Student: The target is an acetyltransferase from Rhodobacterales.

Target sequence: MSAPAAPGQPVLTYRPLGPADAPRLHEIGSDWAVVRQLGGWPWPPDRAFTESRSKPYEGGEGFVWGVFEGGRLVGSVGVTRREIGYMFDLADRGRGIARAAVDAAIGFAFASWDWPEIRATTWADNPASARVLARAGFVHWSTRYERSKARRLPVLLHRHRLTRARWEAGR

Starting antibody Fv, numbered sequentially along each chain: VH: EVKLQESGGGLVQPGGSMKLSCVASGFSIYFAFLSWVRQSPEKGLEWVAEIKPKAGKYATHYAESVKGKFIISRDDSKSRLYLQMNSLRAEDTGIYYCVLNDNVYLYFAYWGQGTSVTVSS VL: DIQLTQSPAFMAASPGEKVTITCSVSSSVSTRFFHWYQQKSETSPKPWIYGASKLASGVPVRFSGSGSGTSYSLTISSMEAEDAATYYCQQSSQYPYTFGGGTKLEIK

Structure prediction before any mutation:
């Protein structure tokens, strides 16, 4: 399911992840430059963990999409526990994929549930992700040290939020 | 390629019932917001009903003119959307379209070709 | 219910003329949830402009959309014969989703 893309924007499709996606998802999750910017992905790469994420989300409210371009998995986006998270292949960055996927995920989440807001986090040394969130309407509201799972040390974490009212008003 | 194909229309007498079906292909409807929209020369385009995906607990919404007599439903395993229409009246006459909502802007992004419903004696 | 009132209901334009079709909304809606559709005889409507100003796939750049709140417009910078159609505005801000009555545009 996807909307027609505007000229010059990526054409993306979204579906649940499944077991056949595990090898490609593991490739993406085996790149330190990607994983160090995530909160919930292990380092060193753990195939069993990747396989556990290569199935439809089953945790109640929320969802996780595989993100595809031309049938090729380029990353994932999801909103679980009212928090958006995403990861994308480094080779596919700079083409507006994260921006398009985040916009689509936010719209789906607010249309599916009556949540008053969606939350997000970014490590302070990831300004590209913070810009994606800012363009989607998220507002930075807090920063604190949190232990990074992948880096195994405290790192400054920015906390962001997007209220339903702000999303409905547009940006 | 996204395709939506309606079926089940035709001629029905006032007070009668009819069930419309829509088959989706080229995408999974698992995350789709699906609607029926109808059109008549007298009233133009009119949104009829929406059904949310499983994530939205299949919640339904109806236009006031059809509440209590139409029932929207879906079968994700068969990639189908349905509209059960009861207690039909002449004002229900029109072309009925199966439509897919966009996730971001919620416009009707894809339309089927429509199936004609005529309520007449 | 949010009512959408289109003006004019009918319009003819010569090739090359600028065309503006307006849609008045009975209560304020977000530009994100305001849209236009084009429909030609014997076919289903096509998304044309979404989010007030964004062109759907395949829509010529001579089309543009603008507006906010309660007043929206669709503009054709230079009318062409293929632009003859009925145009509908639509809002998806609140249930029930509603359409305007349409503007039938003919080539002269």
């Amino acid at each position: 399911m996807s909307a027609p893309a505007a000229p010059g924007q990526p054409v993306l499709t979204y579906r649940p992840l499944g077991p056949a996606d595990a090898p490609r998802l593991h490739e993406i999750g085996s790149d330190w430059a990607v994983v160090r910017q995530l909160g919930g992905w292990p380092w060193p790469p753990d195939r069993a963990f990747t396989e556990s994420r290569s199935k439809p989300y089953e945790g109640g409210e929320g969802f996780v999409w595989g993100v595809f371009e031309g049938g090729r998995l380029v990353g994932s986006v999801g909103v679980t526990r009212r928090e958006i998270g995403y990861m994308f292949d480094l080779a596919d960055r700079g083409r507006g994929i994260a921006r398009a996927a985040v916009d689509a995920a936010i719209g789906f989440a607010f249309a599916s549930w009556d949540w008053p807001e969606i939350r997000a986090t970014t490590w302070a040394d990831n300004p590209a992700s913070a810009r994606v969130l800012a363009r989607a309407g998220f507002v930075h509201w807090s920063t604190r040290y949190e232990r990074s799972k992948a880096r195994r040390l405290p790192v400054l974490l920015h906390r962001h939020r997007l209220t339903r009212a702000r999303w409905e008003a547009g940006r | 390629e996204v395709k939506l194909q309606e079926s089940g229309g035709g001629l029905v007498q006032p007070g009668g019932s009819m069930k419309l079906s829509c088959v989706a292909s080229g995408f999974s409807i698992y995350f789709a917001f699906l609607s029926w929209v109808r059109q008549s020369p007298e009233k133009g385009l009119e949104w009829v009903a929406e059904i949310k995906p499983k994530a939205g607990k299949y919640a339904t919404h109806y236009a006031e003119s059809v509440k209590g007599k139409f029932i929207i439903s879906r079968d994700d395993s068969k990639s189908r959307l349905y509209l059960q229409m009861n207690s039909l009246r002449a004002e229900d006459t029109g072309i009925y379209y199966c439509v897919l909502n966009d996730n971001v802007y919620l416009y009707f992004a894809y339309w089927g070709q429509g199936t004609s419903v005529t309520v007449s004696s | 219910d949010i009512q959408l009132t289109q003006s004019p209901a009918f319009m003819a334009a010569s090739p090359g003329e600028k065309v503006t079709i307006t849609c008045s909304v009975s209560s304020s809606v977000s530009t994100r949830f305001f849209h236009w559709y084009q429909q030609k005889s014997e076919t289903s409507p096509k998304p044309w402009i979404y989010g007030a100003s964004k062109l759907a796939s395949g829509v010529p750049v001579r089309f543009s959309g603008s507006g906010s709140g309660t007043s929206y417009s669709l503009t054709i910078s230079s009318m062409e014969a293929e632009d003859a159609a009925t145009y509908y505005c639509q809002q998806s801000s609140q249930y029930p989703y509603t359409f305007g009555g349409g503007t039938k545009l003919e080539i002269k």

Tutor: Structures and outcomes here are all computed, with each verdict resting on the score of a predicted interface rather than on an experiment.

Student: What does heavy F31N do in CDR-H1?

Tutor: It is predicted to bind worse than the starting design. An aromatic ring gives way to a small polar amide, but neither version is placed reliably on the target, so contacts cannot explain the result. The starting design remains our baseline.

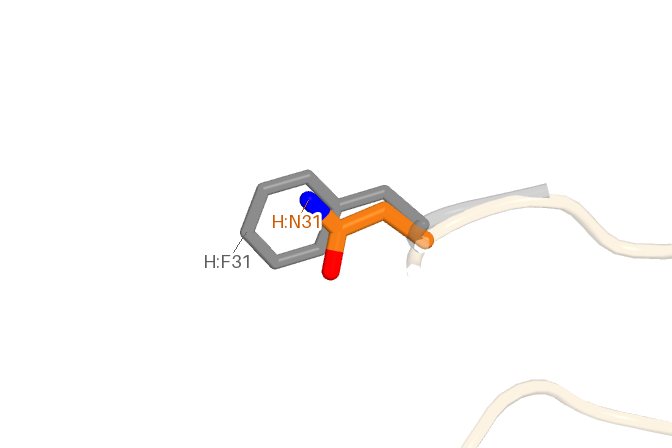
Heavy F31N, with the old binder laid onto the new pose, the old side chain gray and the new one orange; target residues, blue in close-ups, are too distant to be drawn. These views use one predicted model apiece and draw its polar contacts as dashes; only those that persist from model to model count as bonds in the text.

Student: And light Q94F, in CDR-L3?

Tutor: That change is computed to be unfavorable and is dropped. It trades an amide for a hydrophobic ring, with the binding arrangement uncertain both before and after.

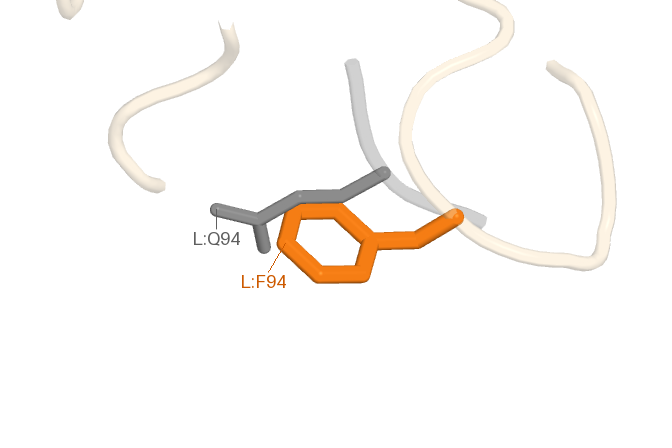
Light Q94F, with no target residue near enough to be drawn.

Student: What about heavy F33I + light Y50D?

Tutor: The pair is inferior by the score, so the baseline stands. Heavy CDR-H1 and the light framework each lose a ring, and the latter gains a negative charge. There is still no dependable pose, and the two effects cannot be separated.

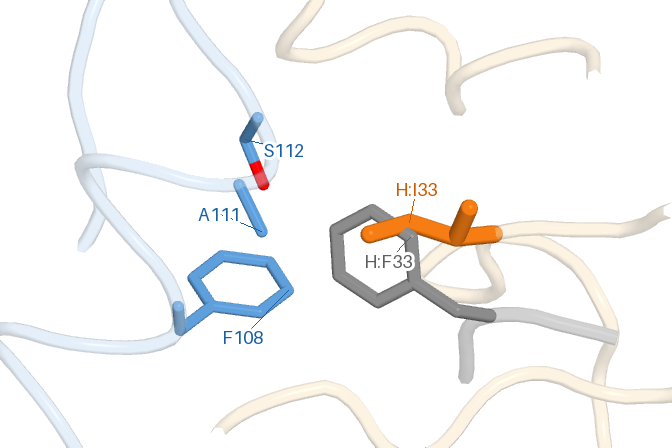
Heavy F33I, with target Phe108, Ala111 and Ser112.

Student: How does light R32H fare in CDR-L1?

Tutor: It is predicted to weaken binding, and arginine stays. Histidine is shorter and mostly uncharged, but the antibody's placement is too uncertain to say which difference matters.

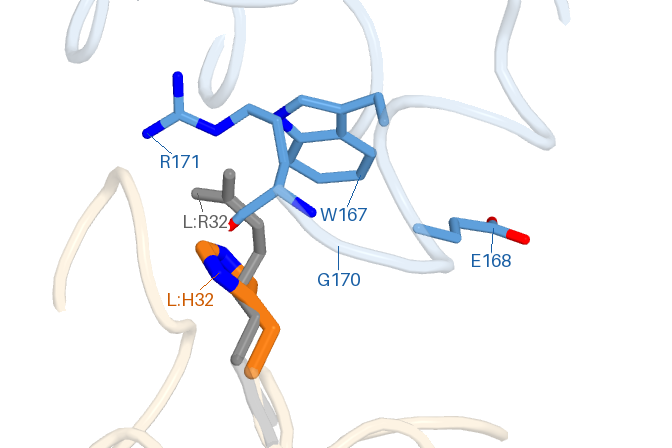
Light R32H, with target Trp167, Glu168, Gly170 and Arg171.

Student: What happens with heavy A109I, in CDR-H3?

Tutor: The modelled interaction gets stronger. The alanine version had no trustworthy pose, whereas heavy Ile109 now rests against Pro4 in the target's N-terminal loop. A larger hydrophobic side chain plausibly reaches the proline ring and helps settle the complex. This variant becomes the baseline.

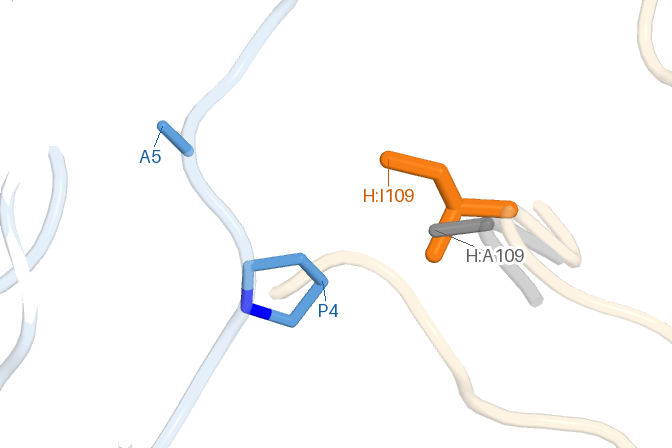
Heavy A109I, with target Pro4 and Ala5.

Student: On that baseline, what does heavy G56P do?

Tutor: It is predicted to bind far better, and is carried forward. In CDR-H2, glycine only grazed target Ser112 at the end of a helix. Proline lies against both Ser112 and the target's neighboring loop residue Trp113, while heavy Ile109 gains contact with target Ala3. Proline supplies nonpolar surface and restricts the backbone, so better packing and a stiffer loop may both contribute.

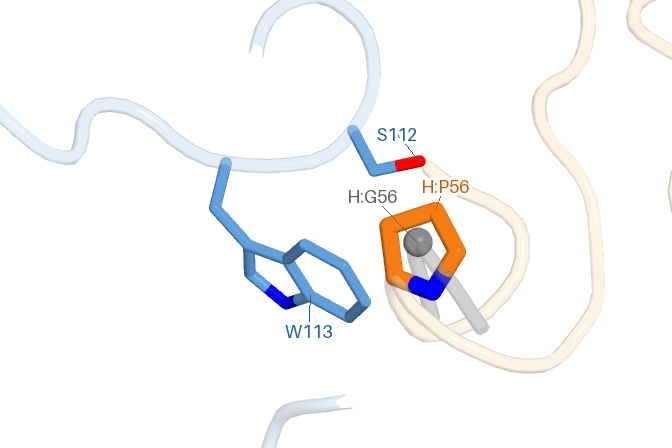
Heavy G56P, with target Ser112 and Trp113.

Student: How about heavy F31W + heavy I109V?

Tutor: Together they are predicted to weaken binding greatly, so neither is kept. Heavy Phe31 sat against target Arg15, Pro16, Trp65 and Phe108. Tryptophan keeps the last three, loses Arg15 and adds target Met1 and Phe63. The shorter heavy Val109 gives up target Ala3 and Pro4, leaving it without a stable partner, and heavy Val104 loses target Ala104. The bigger ring may disturb the fit, or the lost reach at heavy 109 may be the cost; this variant cannot distinguish them.

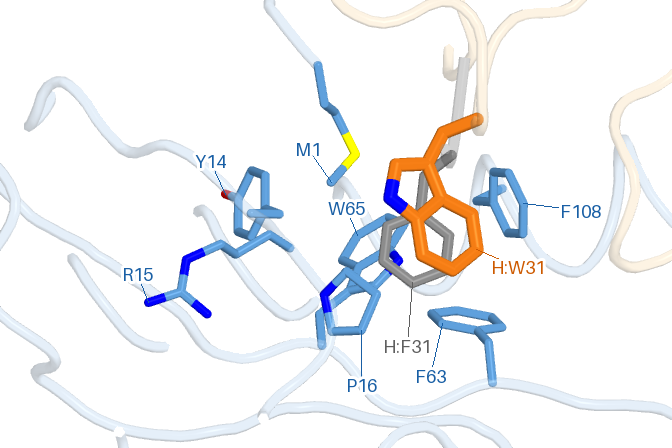
Heavy F31W, with target residues including Met1, Arg15, Pro16, Phe63, Trp65 and Phe108.

Student: What comes of heavy Y107F + light S30M?

Tutor: Predicted binding is about the same, and the baseline is unchanged. Heavy 107, in CDR-H3, only brushes target Pro4 with or without its hydroxyl. In CDR-L1, light Ser30 made a hydrogen bond to the backbone of target Glu168. Methionine instead packs against target Glu168 and Ala169, and light Arg32 also picks up Glu168. The new packing may roughly repay the lost bond.

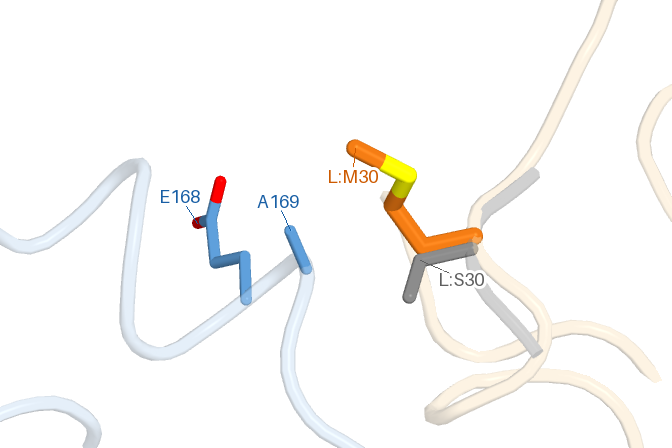
Light S30M, with target Glu168 and Ala169.

Student: And heavy N103V + light S30F?

Tutor: This variant is superior by the score and becomes the baseline. In CDR-H3, heavy Asn103 touched only target Phe108. Valine keeps that contact and adds target Met1, Ala104 and Gly107. Alanine and glycine leave room on a helix face, which should suit a compact hydrophobic side chain. Light Phe30 exchanges serine's hydrogen bond for packing against target Glu168 and Ala169. Elsewhere, heavy Ser28 forms a backbone-to-backbone hydrogen bond with target Met1, while heavy Ile109 loses target Ala3.

Student: Which change deserves the credit?

Tutor: Neither appears alone, so that stays open. Methionine at light 30 reached the same two residues in a variant with no net gain, which hints at the valine, but phenylalanine could fit them differently.

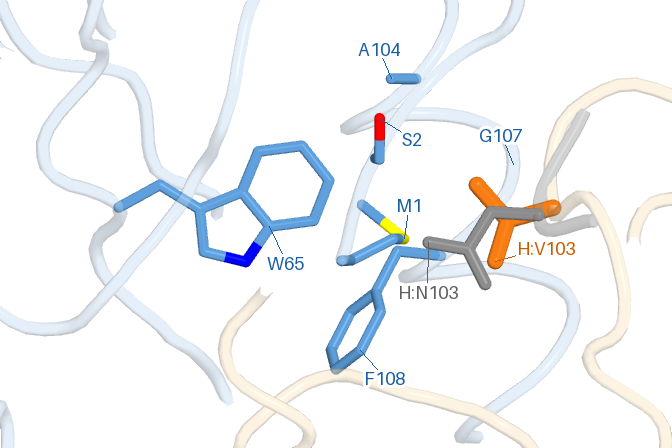
Heavy N103V, with target residues including Met1, Ala104, Gly107 and Phe108.

Student: What does heavy F31V + heavy Y105L do?

Tutor: The modelled interaction gets weaker, and both aromatic residues stay. Heavy Val31 retains target Trp65 and touches Tyr14, but no longer reaches Arg15, Pro16 or Phe108. In CDR-H3, heavy Tyr105 leaned on target Arg171, whereas leucine finds no lasting contact. The bond from heavy Ser28 to target Met1 also goes, although light Arg32 gains target Glu168. The smaller side chains probably cannot cover what the rings did, though either change could dominate.

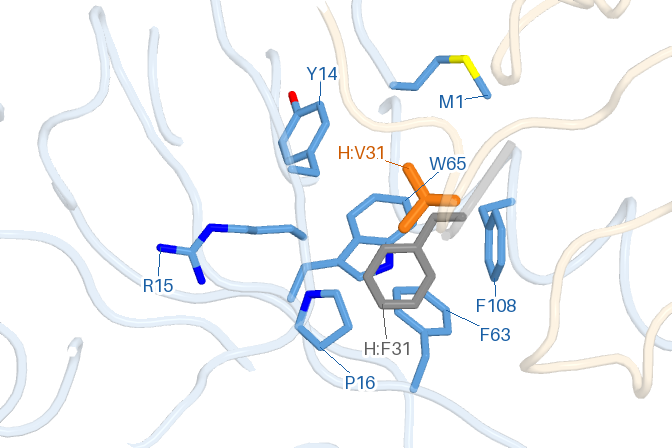
Heavy F31V, with target residues including Tyr14, Arg15, Pro16, Trp65 and Phe108.

Student: What about heavy A55E, in CDR-H2?

Tutor: It is computed to be roughly neutral, so alanine stays. Both side chains sit against target Phe108 and Trp113, and heavy Phe31 adds a contact with target Tyr14. Glutamate's carbon stem may do alanine's job while its charge finds no partner.

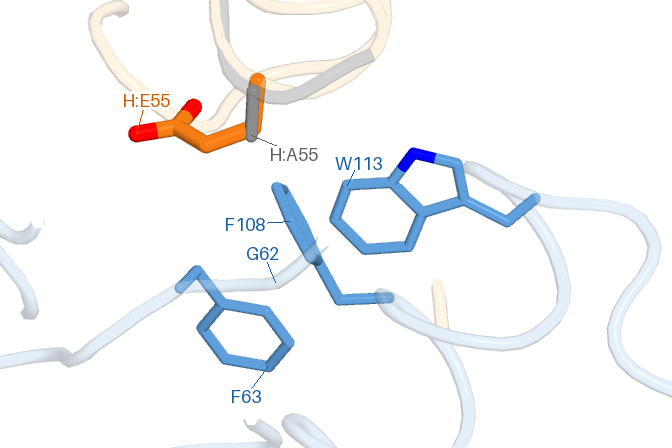
Heavy A55E, with target Gly62, Phe63, Phe108 and Trp113.

Student: How does light R32D turn out?

Tutor: It is predicted to bind far worse and is discarded. Light Arg32 lay against target Trp167, in the helix near the C-terminus, and hydrogen-bonded to its backbone. Aspartate replaces both contacts with a salt bridge to target Arg171. Heavy Val104 gains a backbone hydrogen bond to that arginine but loses target Asp103. The new polar contacts apparently cannot make up for what is lost, so a salt bridge alone is no sign of progress.

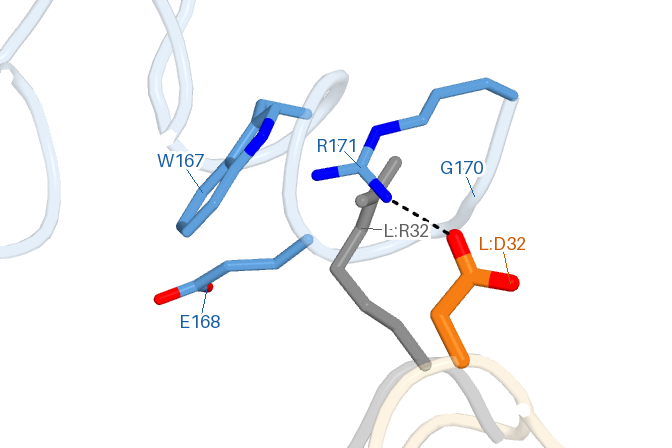
Light R32D, with target Trp167, Glu168, Gly170 and Arg171.

Student: And light R32K?

Tutor: By the score it is about level with the baseline, which keeps arginine. Lysine preserves both the packing against target Trp167 and the hydrogen bond to its backbone. This suggests that a long, positively charged donor is enough, without arginine's particular head group.

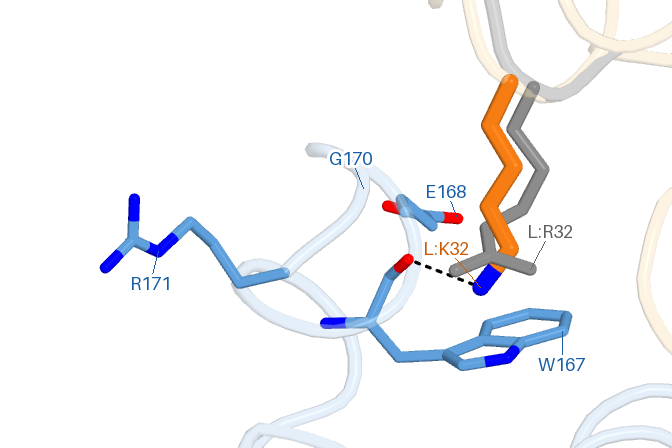
Light R32K, with target Trp167, Glu168, Gly170 and Arg171.

Student: What does light R32I do?

Tutor: That change is computed to be strongly unfavorable and is not kept. Isoleucine touches target Glu168 but loses both contacts with Trp167, and its side chain cannot donate a hydrogen bond. Reach, hydrogen bonding and positive charge may all matter here. That also fits the earlier histidine result, although its pose was uncertain.

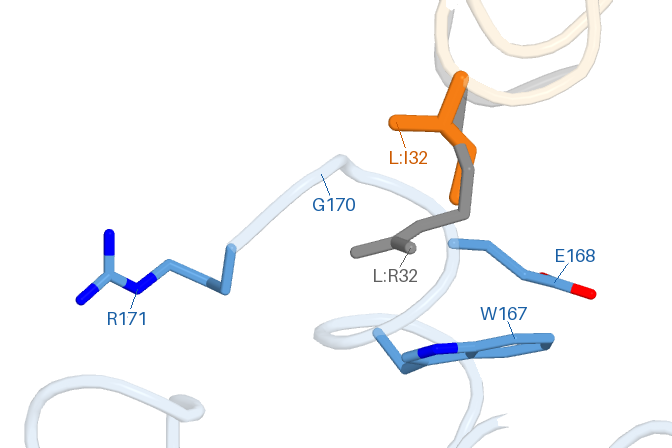
Light R32I, with target Trp167, Glu168, Gly170 and Arg171.

Student: Which design is best overall?

Tutor: The one carrying heavy G56P + heavy N103V + heavy A109I + light S30F. It is predicted to bind far better than the starting design, with a confidently modelled interface.

Its sequence is: VH: EVKLQESGGGLVQPGGSMKLSCVASGFSIYFAFLSWVRQSPEKGLEWVAEIKPKAPKYATHYAESVKGKFIISRDDSKSRLYLQMNSLRAEDTGIYYCVLNDVVYLYFIYWGQGTSVTVSS VL: DIQLTQSPAFMAASPGEKVTITCSVSSSVFTRFFHWYQQKSETSPKPWIYGASKLASGVPVRFSGSGSGTSYSLTISSMEAEDAATYYCQQSSQYPYTFGGGTKLEIK

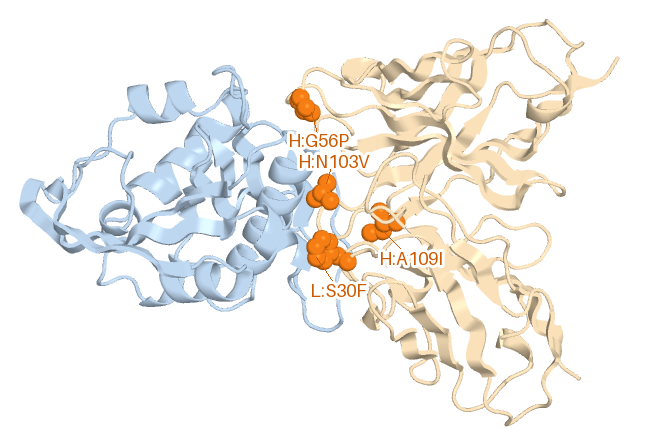
The whole final complex, with the target pale blue, the binder pale orange and side chains that differ from the start as orange spheres.

Student: So what does this target want from a binder?

Tutor: The predictions favor mostly nonpolar coverage of the target helix around Phe108. Heavy Val103 and Val104 cover the part near target Ala104, while heavy Phe33, Pro53 and Ala55 gather around Phe108, and heavy Lys52 hydrogen-bonds to the backbone of target Ala111. The clearest gains from single changes are proline at heavy 56, against target Ser112 and Trp113, and isoleucine at heavy 109, against target Pro4.

Around that core, they favor phenylalanine at heavy 31, spanning target Arg15, Pro16, Trp65 and Phe108, and arginine or lysine at light 32, reaching target Trp167 and its backbone. Light Phe30, light Phe33 and heavy Tyr105 add aromatic packing near the target's C-terminus, though their individual worth is unresolved. Glutamate at heavy 55 is tolerated without benefit.

The predictions argue against shorter side chains lacking positive charge at light 32, even when they make new contacts. They also discourage replacing heavy Phe31, shortening heavy Ile109 or removing the ring at heavy 105, although most of that evidence comes from paired changes.